# A nanobody against an archaeal-type peptidyl-tRNA hydrolase

The starting design is a nanobody modelled against a helical face and the C-terminal tail of an archaeal-type peptidyl-tRNA hydrolase from Polyangiales.

Target: MDASDGLDDAALWAAFTGKTLTHAQWTHRAHLRVAWLHLSRWSLDEAHLRMRAAIIRLNEVHGLEETPARGYFETLTRVWLVLVAAARRERACASSLAFLHAFPSLLDREAPLRFYTRERLMSAHARSVWVEPDRAPLPEP

Starting nanobody: DVQLQASGGGSVQAGGSLRLSCVASQNISKVDSVGWYRQVPGSQRERVALIFLGFSFYAGSVEGRFTISRDNAKNSIYLQMNNLKPEDSAVYYCRARGKGEYWGQGTQVTVSS

Computed backbone of the complex, before any changes:
Amino acid sequence: MDASDGLDDAALWAAFTGKTLTHAQWTHRAHLRVAWLHLSRWSLDEAHLRMRAAIIRLNEVHGLEETPARGYFETLTRVWLVLVAAARRERACASSLAFLHAFPSLLDREAPLRFYTRERLMSAHARSVWVEPDRAPLPEP
Amino acid sequence: DVQLQASGGGSVQAGGSLRLSCVASQNISKVDSVGWYRQVPGSQRERVALIFLGFSFYAGSVEGRFTISRDNAKNSIYLQMNNLKPEDSAVYYCRARGKGEYWGQGTQVTVSS
């Protein structure tokens, strides 16, 4: 059972925005659910802006050192937002947990590698700024 | 503008199999998703199977019995339907989505007891 699954959407949102979400709770499933919740409220660009700020702050609370190889990754964050947005267009869901149930392929952390080589996706450049995919175009968000 | 032509429907006894085909008028290798939907008169169209991000998704009622596939070289989308049940009777529509959304005209599947 995932450490974040016991939180419903309201509780997850409050923990994320209030920075009380623990490092153990900040799982891949939690990332996707938070992305879904942002996209339920804002456009892709606004969601990305808000998530960037919030993730960096949450990392600080968790004591995570931001380095070129560690912490917040700009391109990867955008890629996941695009994938969640595209999936949301394919099926409406009543909750973020229902969304994950509907799209189990998003639980594969390697899903972005369909669009990027690992070298490009995990580069210091891609960590800092948006870079275009080198394997296949991303889906329409 | 992409046009989709669905075929392969027909009548079959319960427990039987059918394979639906959907041929696109243009290259669909770059669409975001392809899928099959079905509709009975008086009901909303329901998603049966979807390929999205290279992964296949199925309605619970058909999982284990139906298989969606695509052949980009033939611009085609398929639905293999095994162990058919009377409740699978419907008009089946193929769909492709990218910048636009494209639907086939439908093909009737009728499963008798």

Residues are numbered sequentially along each chain, not by an antibody scheme. The nanobody's CDR2 lays F52, L53, F55 and F57 across the target's helices. Its S33, R47 and R95 gather around target E90, while its D32 and K99 reach the tail.

Every structure here, and every verdict on whether binding rises, falls or holds, comes from computation rather than measurement. Each design makes one swap in the current lead, the best nanobody so far, which at first is the starting design.

## CDR3 and the target's tail

If K99G is the only difference from the current lead, does predicted binding stay the same?

Result: No, it decreases. K99 in CDR3 rests against target E140, and with glycine the model cannot place the nanobody reliably. Losing a long, positive side chain near the acidic terminus may be the cost.

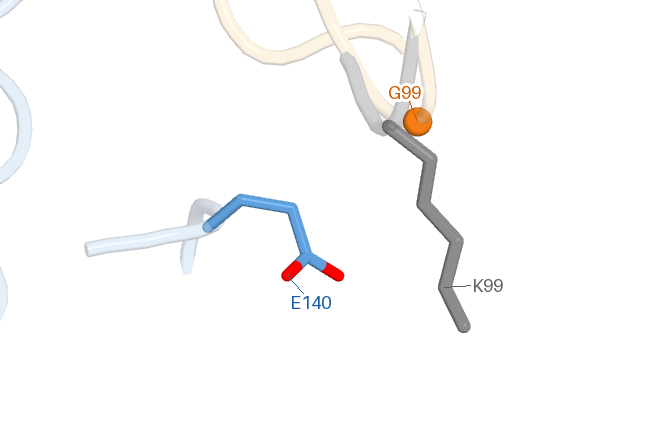
K99G near target E140, overlaid on the earlier pose, with the old side chain gray, the new one orange and target residues blue. In every panel, a dashed line is a polar contact in that particular model; the text follows the consensus of the predictions, so the two can differ.

Does K99N make the nanobody bind better?

Result: No, it is predicted to bind worse, again without a dependable pose. Asparagine is polar but short and neutral, so polarity alone seems a poor substitute for lysine beside target E140.

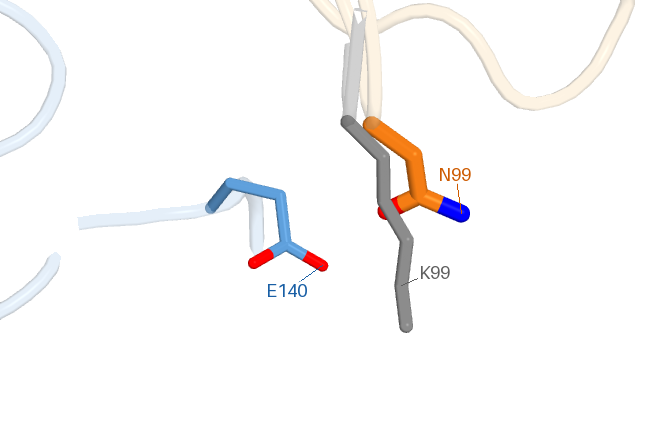
K99N near target E140, overlaid on the earlier pose.

## CDR2 and the helical face

What should we expect of G54R?

Result: Binding is likely impaired. G54 in CDR2 only grazes target R114, and the arginine design has no trustworthy pose. Added bulk, or a positive charge facing another, could be responsible.

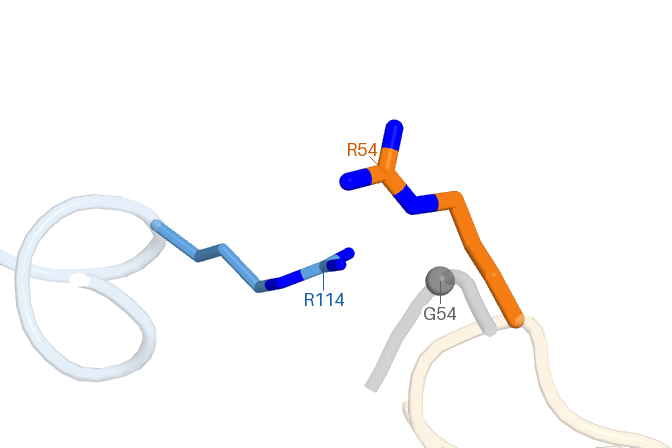
G54R beside target R114.

With F55L as the only change, does predicted binding hold?

Result: No, it falls. F55 lies against target S105, and with leucine the placement becomes uncertain. At this stage the interface may depend on the ring's broad surface.

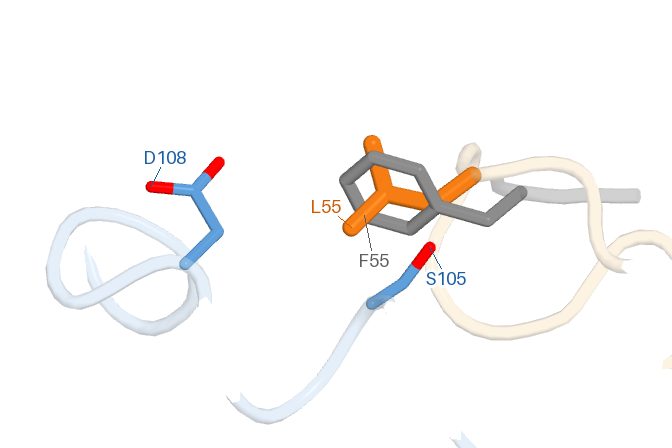
F55L with target S105 and D108.

Does F52Y improve binding?

Result: No, the prediction is worse. F52 sits against target A86, A87, E90 and F103, whereas the tyrosine design finds no convincing pose. This largely nonpolar site may have no room or partner for a hydroxyl.

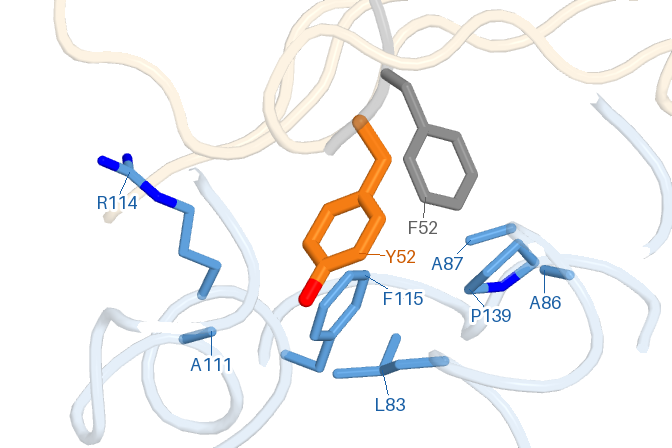
F52Y among target residues including L83, A86, A87 and F115.

## Target E90 and the CDR2 patch

What is the expected outcome of S33G?

Result: Binding is likely weaker. S33 in CDR1 hydrogen-bonds to target E90, and glycine leaves the pose unresolved. Having no side chain here may both remove the contact and loosen the loop.

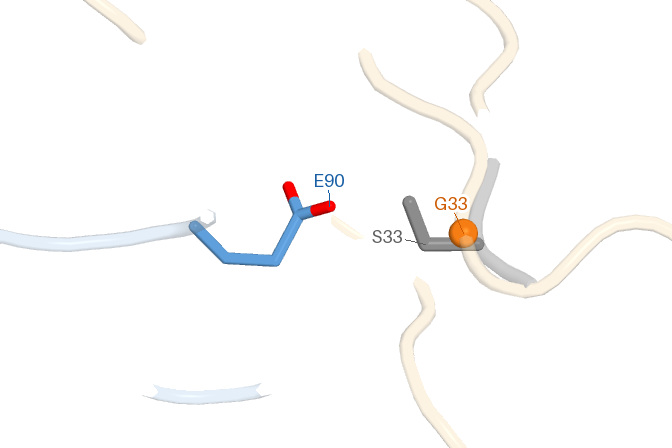
S33G beside target E90.

If only F57L is introduced, is predicted binding unchanged?

Result: No, it increases, and this design becomes the current lead. Leucine keeps the ring's contacts with target F103 and P104, while binder L53 loses touch with target P139. A smaller hydrophobic group may fit more comfortably, but the contacts do not explain the gain.

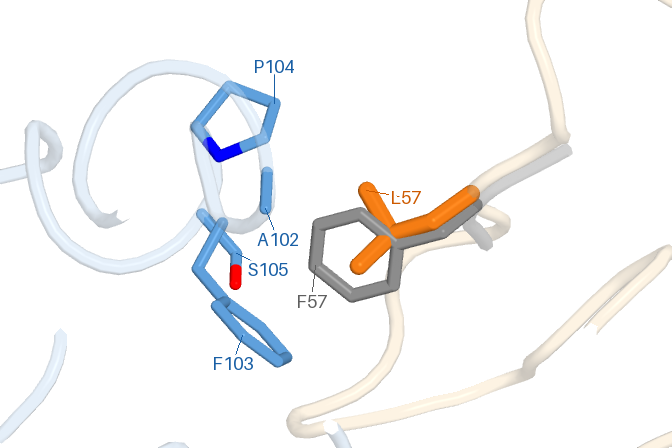
F57L with target A102, F103, P104 and S105.

Does G54Q strengthen binding?

Result: No, predicted binding weakens, and no reliable pose emerges. Glutamine is neutral, so repulsion from target R114 cannot account for both swaps here. The loop more likely needs glycine's small size or backbone freedom.

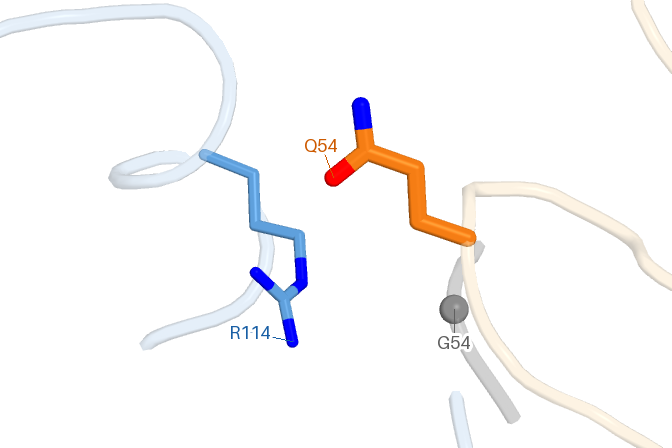
G54Q beside target R114.

What should we expect of R95M?

Result: Binding is likely impaired. R95 in CDR3 forms a salt bridge with target E90, and the methionine design cannot be placed with confidence. Methionine offers length without charge, suggesting that the ion pair matters.

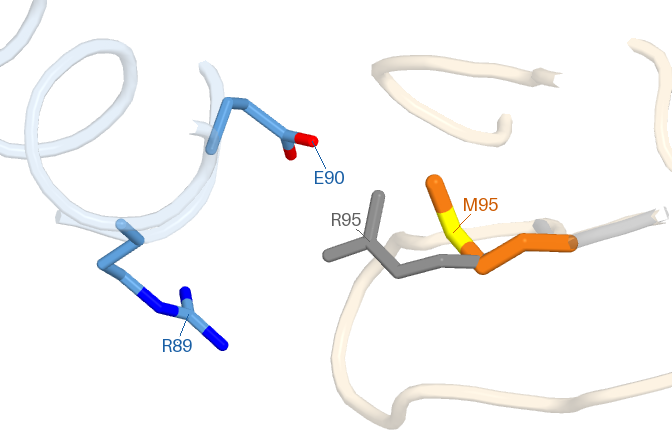
R95M near target R89 and E90, overlaid on the earlier pose.

## CDR1 between helix and tail

If D32Y is the only difference, does predicted binding stay level?

Result: No, it rises greatly, and the swap joins F57L in the current lead. D32 touches target P139 and hydrogen-bonds to the backbone of E140. Tyrosine gives up that bond but lies against both F115 and P139 of the target, plausibly because a flat ring suits aromatic and proline surfaces.

The neighbours shift too. Binder K30 reaches target A136, binder L53 meets target R114, and binder F52 gains a backbone hydrogen bond with target S105. Meanwhile the binder's S33, L57 and R97 lose their respective contacts with target E90, P104 and R89.

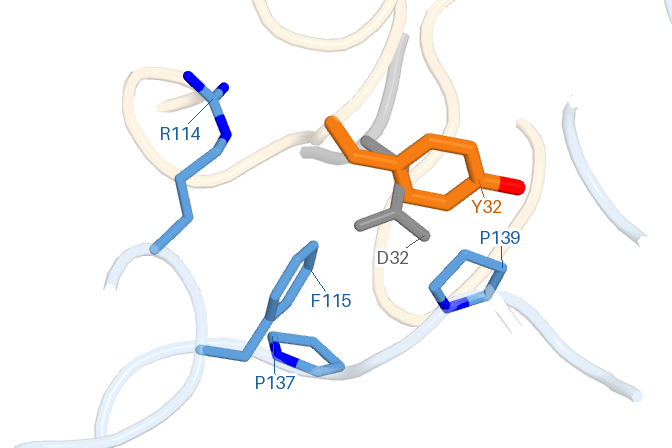
D32Y with target R114, F115, P137 and P139, the old binder overlaid on the new pose.

Does Y32M make binding better?

Result: No, it is predicted to be far worse. Methionine keeps target P139 but loses F115. Binder F52 picks up target L106, and binder G98 makes a backbone hydrogen bond with target E140, yet these do not compensate. A flexible hydrophobic chain apparently cannot replace the ring.

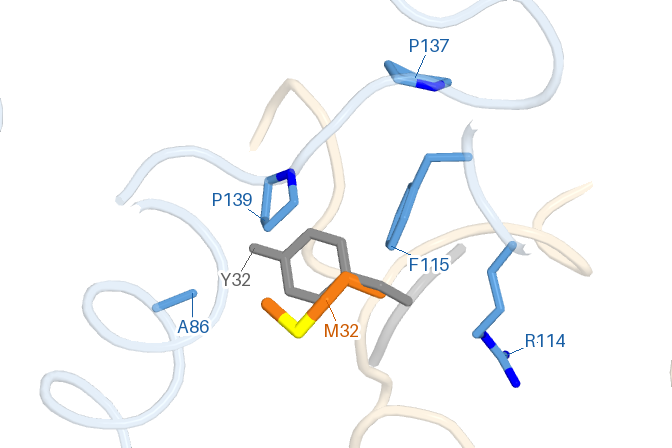
Y32M with target residues including F115 and P139.

## CDR2 and CDR1 along the helices

What is the expected outcome of F55L in the current lead, which now carries L57 and Y32?

Result: Binding is likely comparable, and F55 stays. Either side chain covers target P104 and S105, though with leucine binder Y58 loses a backbone hydrogen bond to target R91. The same swap hurt earlier, so perhaps a better-anchored interface relies less on this ring.

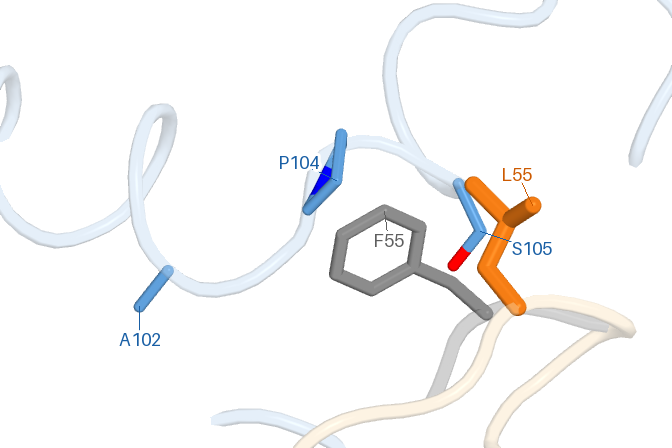
F55L with target A102, P104 and S105.

With S33L alone added, does predicted binding remain the same?

Result: No, it increases, giving a new current lead. S33 no longer has a steady contact, whereas leucine leans on target E90, presumably along its carbon chain. Binder F52 trades target E90 for L106, and binder R97 loses a salt bridge to E90. Filling space here seems to outweigh that loss, consistent with glycine's poor showing.

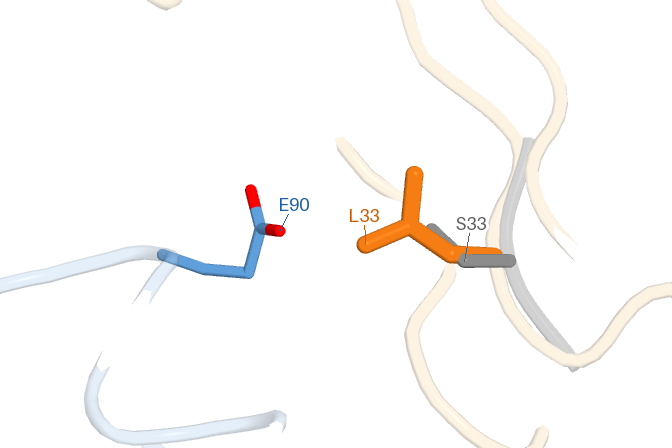
S33L beside target E90.

Does L53Q help binding?

Result: No, the prediction is far worse, and the pose becomes uncertain. L53 nestles against target L83, R114 and F115. A polar amide probably pays to shed water there without finding a good partner.

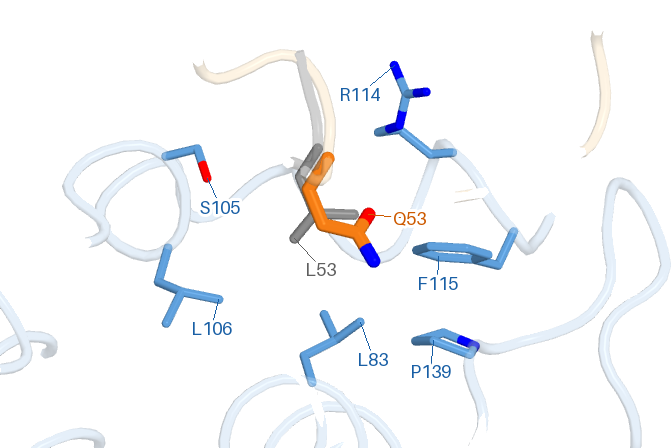
L53Q among target residues including L83, R114 and F115.

## CDR3 beside target P137 and R89

What should we expect of K99R?

Result: Binding is likely comparable, so K99 stays. Lysine now rests on target P137, and arginine does likewise. Both are long and positive, which may make them interchangeable here.

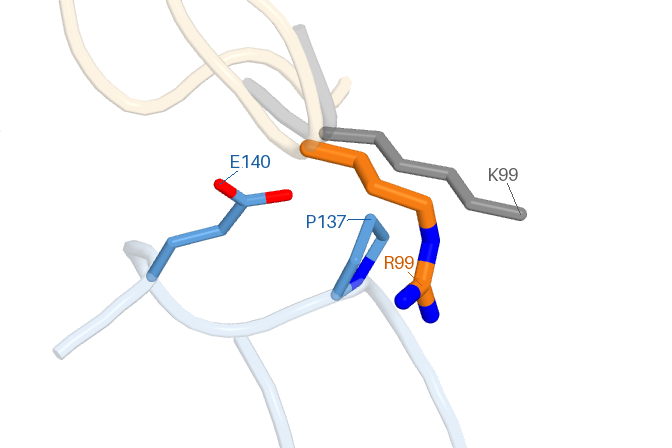
K99R with target P137 and E140.

If R97W is the only change, is predicted binding preserved?

Result: No, it drops sharply. R97 sits close to target R89, a like charge, yet removing that pairing brings no benefit. Tryptophan merely brushes target R89 and E90. Its rigid bulk may fit badly, or arginine may help offset E90's charge; the contacts leave the cause open.

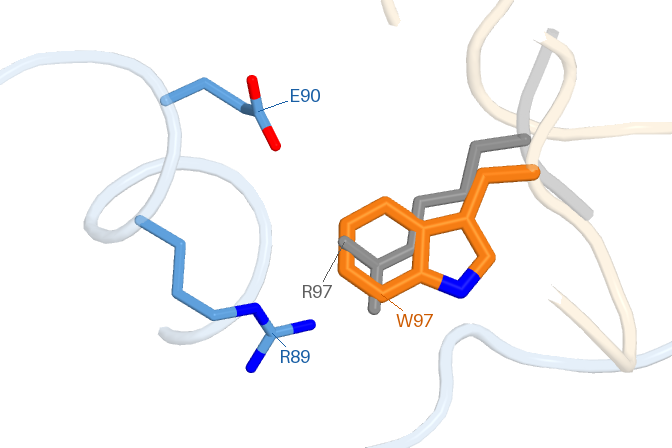
R97W with target R89 and E90.

Does K99I improve binding?

Result: No, predicted binding falls, although isoleucine still touches target P137. Together with glycine, asparagine and arginine, this suggests that length and positive charge matter more than that contact alone.

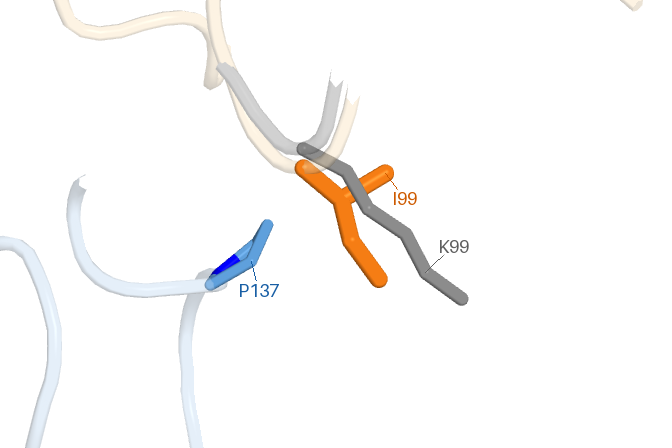
K99I beside target P137.

## The whole interface

The best design carries F57L, D32Y and S33L. It has a confidently modelled interface and is predicted to bind far better than the start.

Final nanobody: DVQLQASGGGSVQAGGSLRLSCVASQNISKVYLVGWYRQVPGSQRERVALIFLGFSLYAGSVEGRFTISRDNAKNSIYLQMNNLKPEDSAVYYCRARGKGEYWGQGTQVTVSS

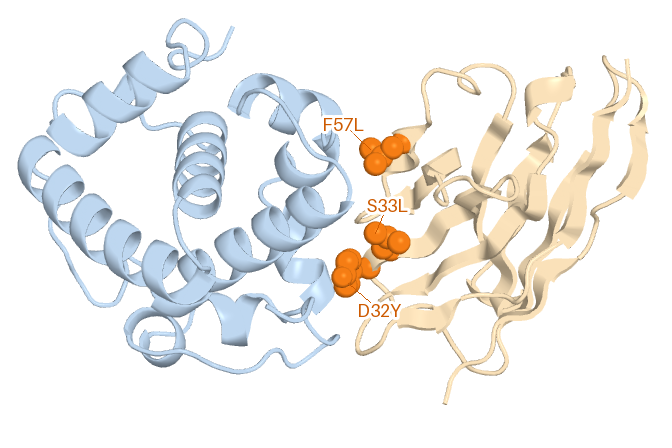
The final complex, with the target pale blue, the nanobody pale orange and the side chains that differ from the start as orange spheres.

What does this target want from a binder? The predictions favor a hydrophobic core: an aromatic ring at binder position 32 against target F115 and P139, leucine at 53 against target L83 and F115, and phenylalanine at 52 over target A86, A87 and F103. Leucine is preferred at binder position 57, while 55 accepts phenylalanine or, in the improved interface, leucine.

Around target E90, they favor the binder's R95 salt bridge and L33 packing, with framework Y37 and R47 supplying modelled hydrogen bonds. They also favor keeping binder R97, and lysine or arginine at 99.

In the binder, the predictions argue against enlarging G54, adding polar groups at 52 or 53, putting methionine at 32 or glycine at 33, and replacing the positive side chains of CDR3 with neutral ones.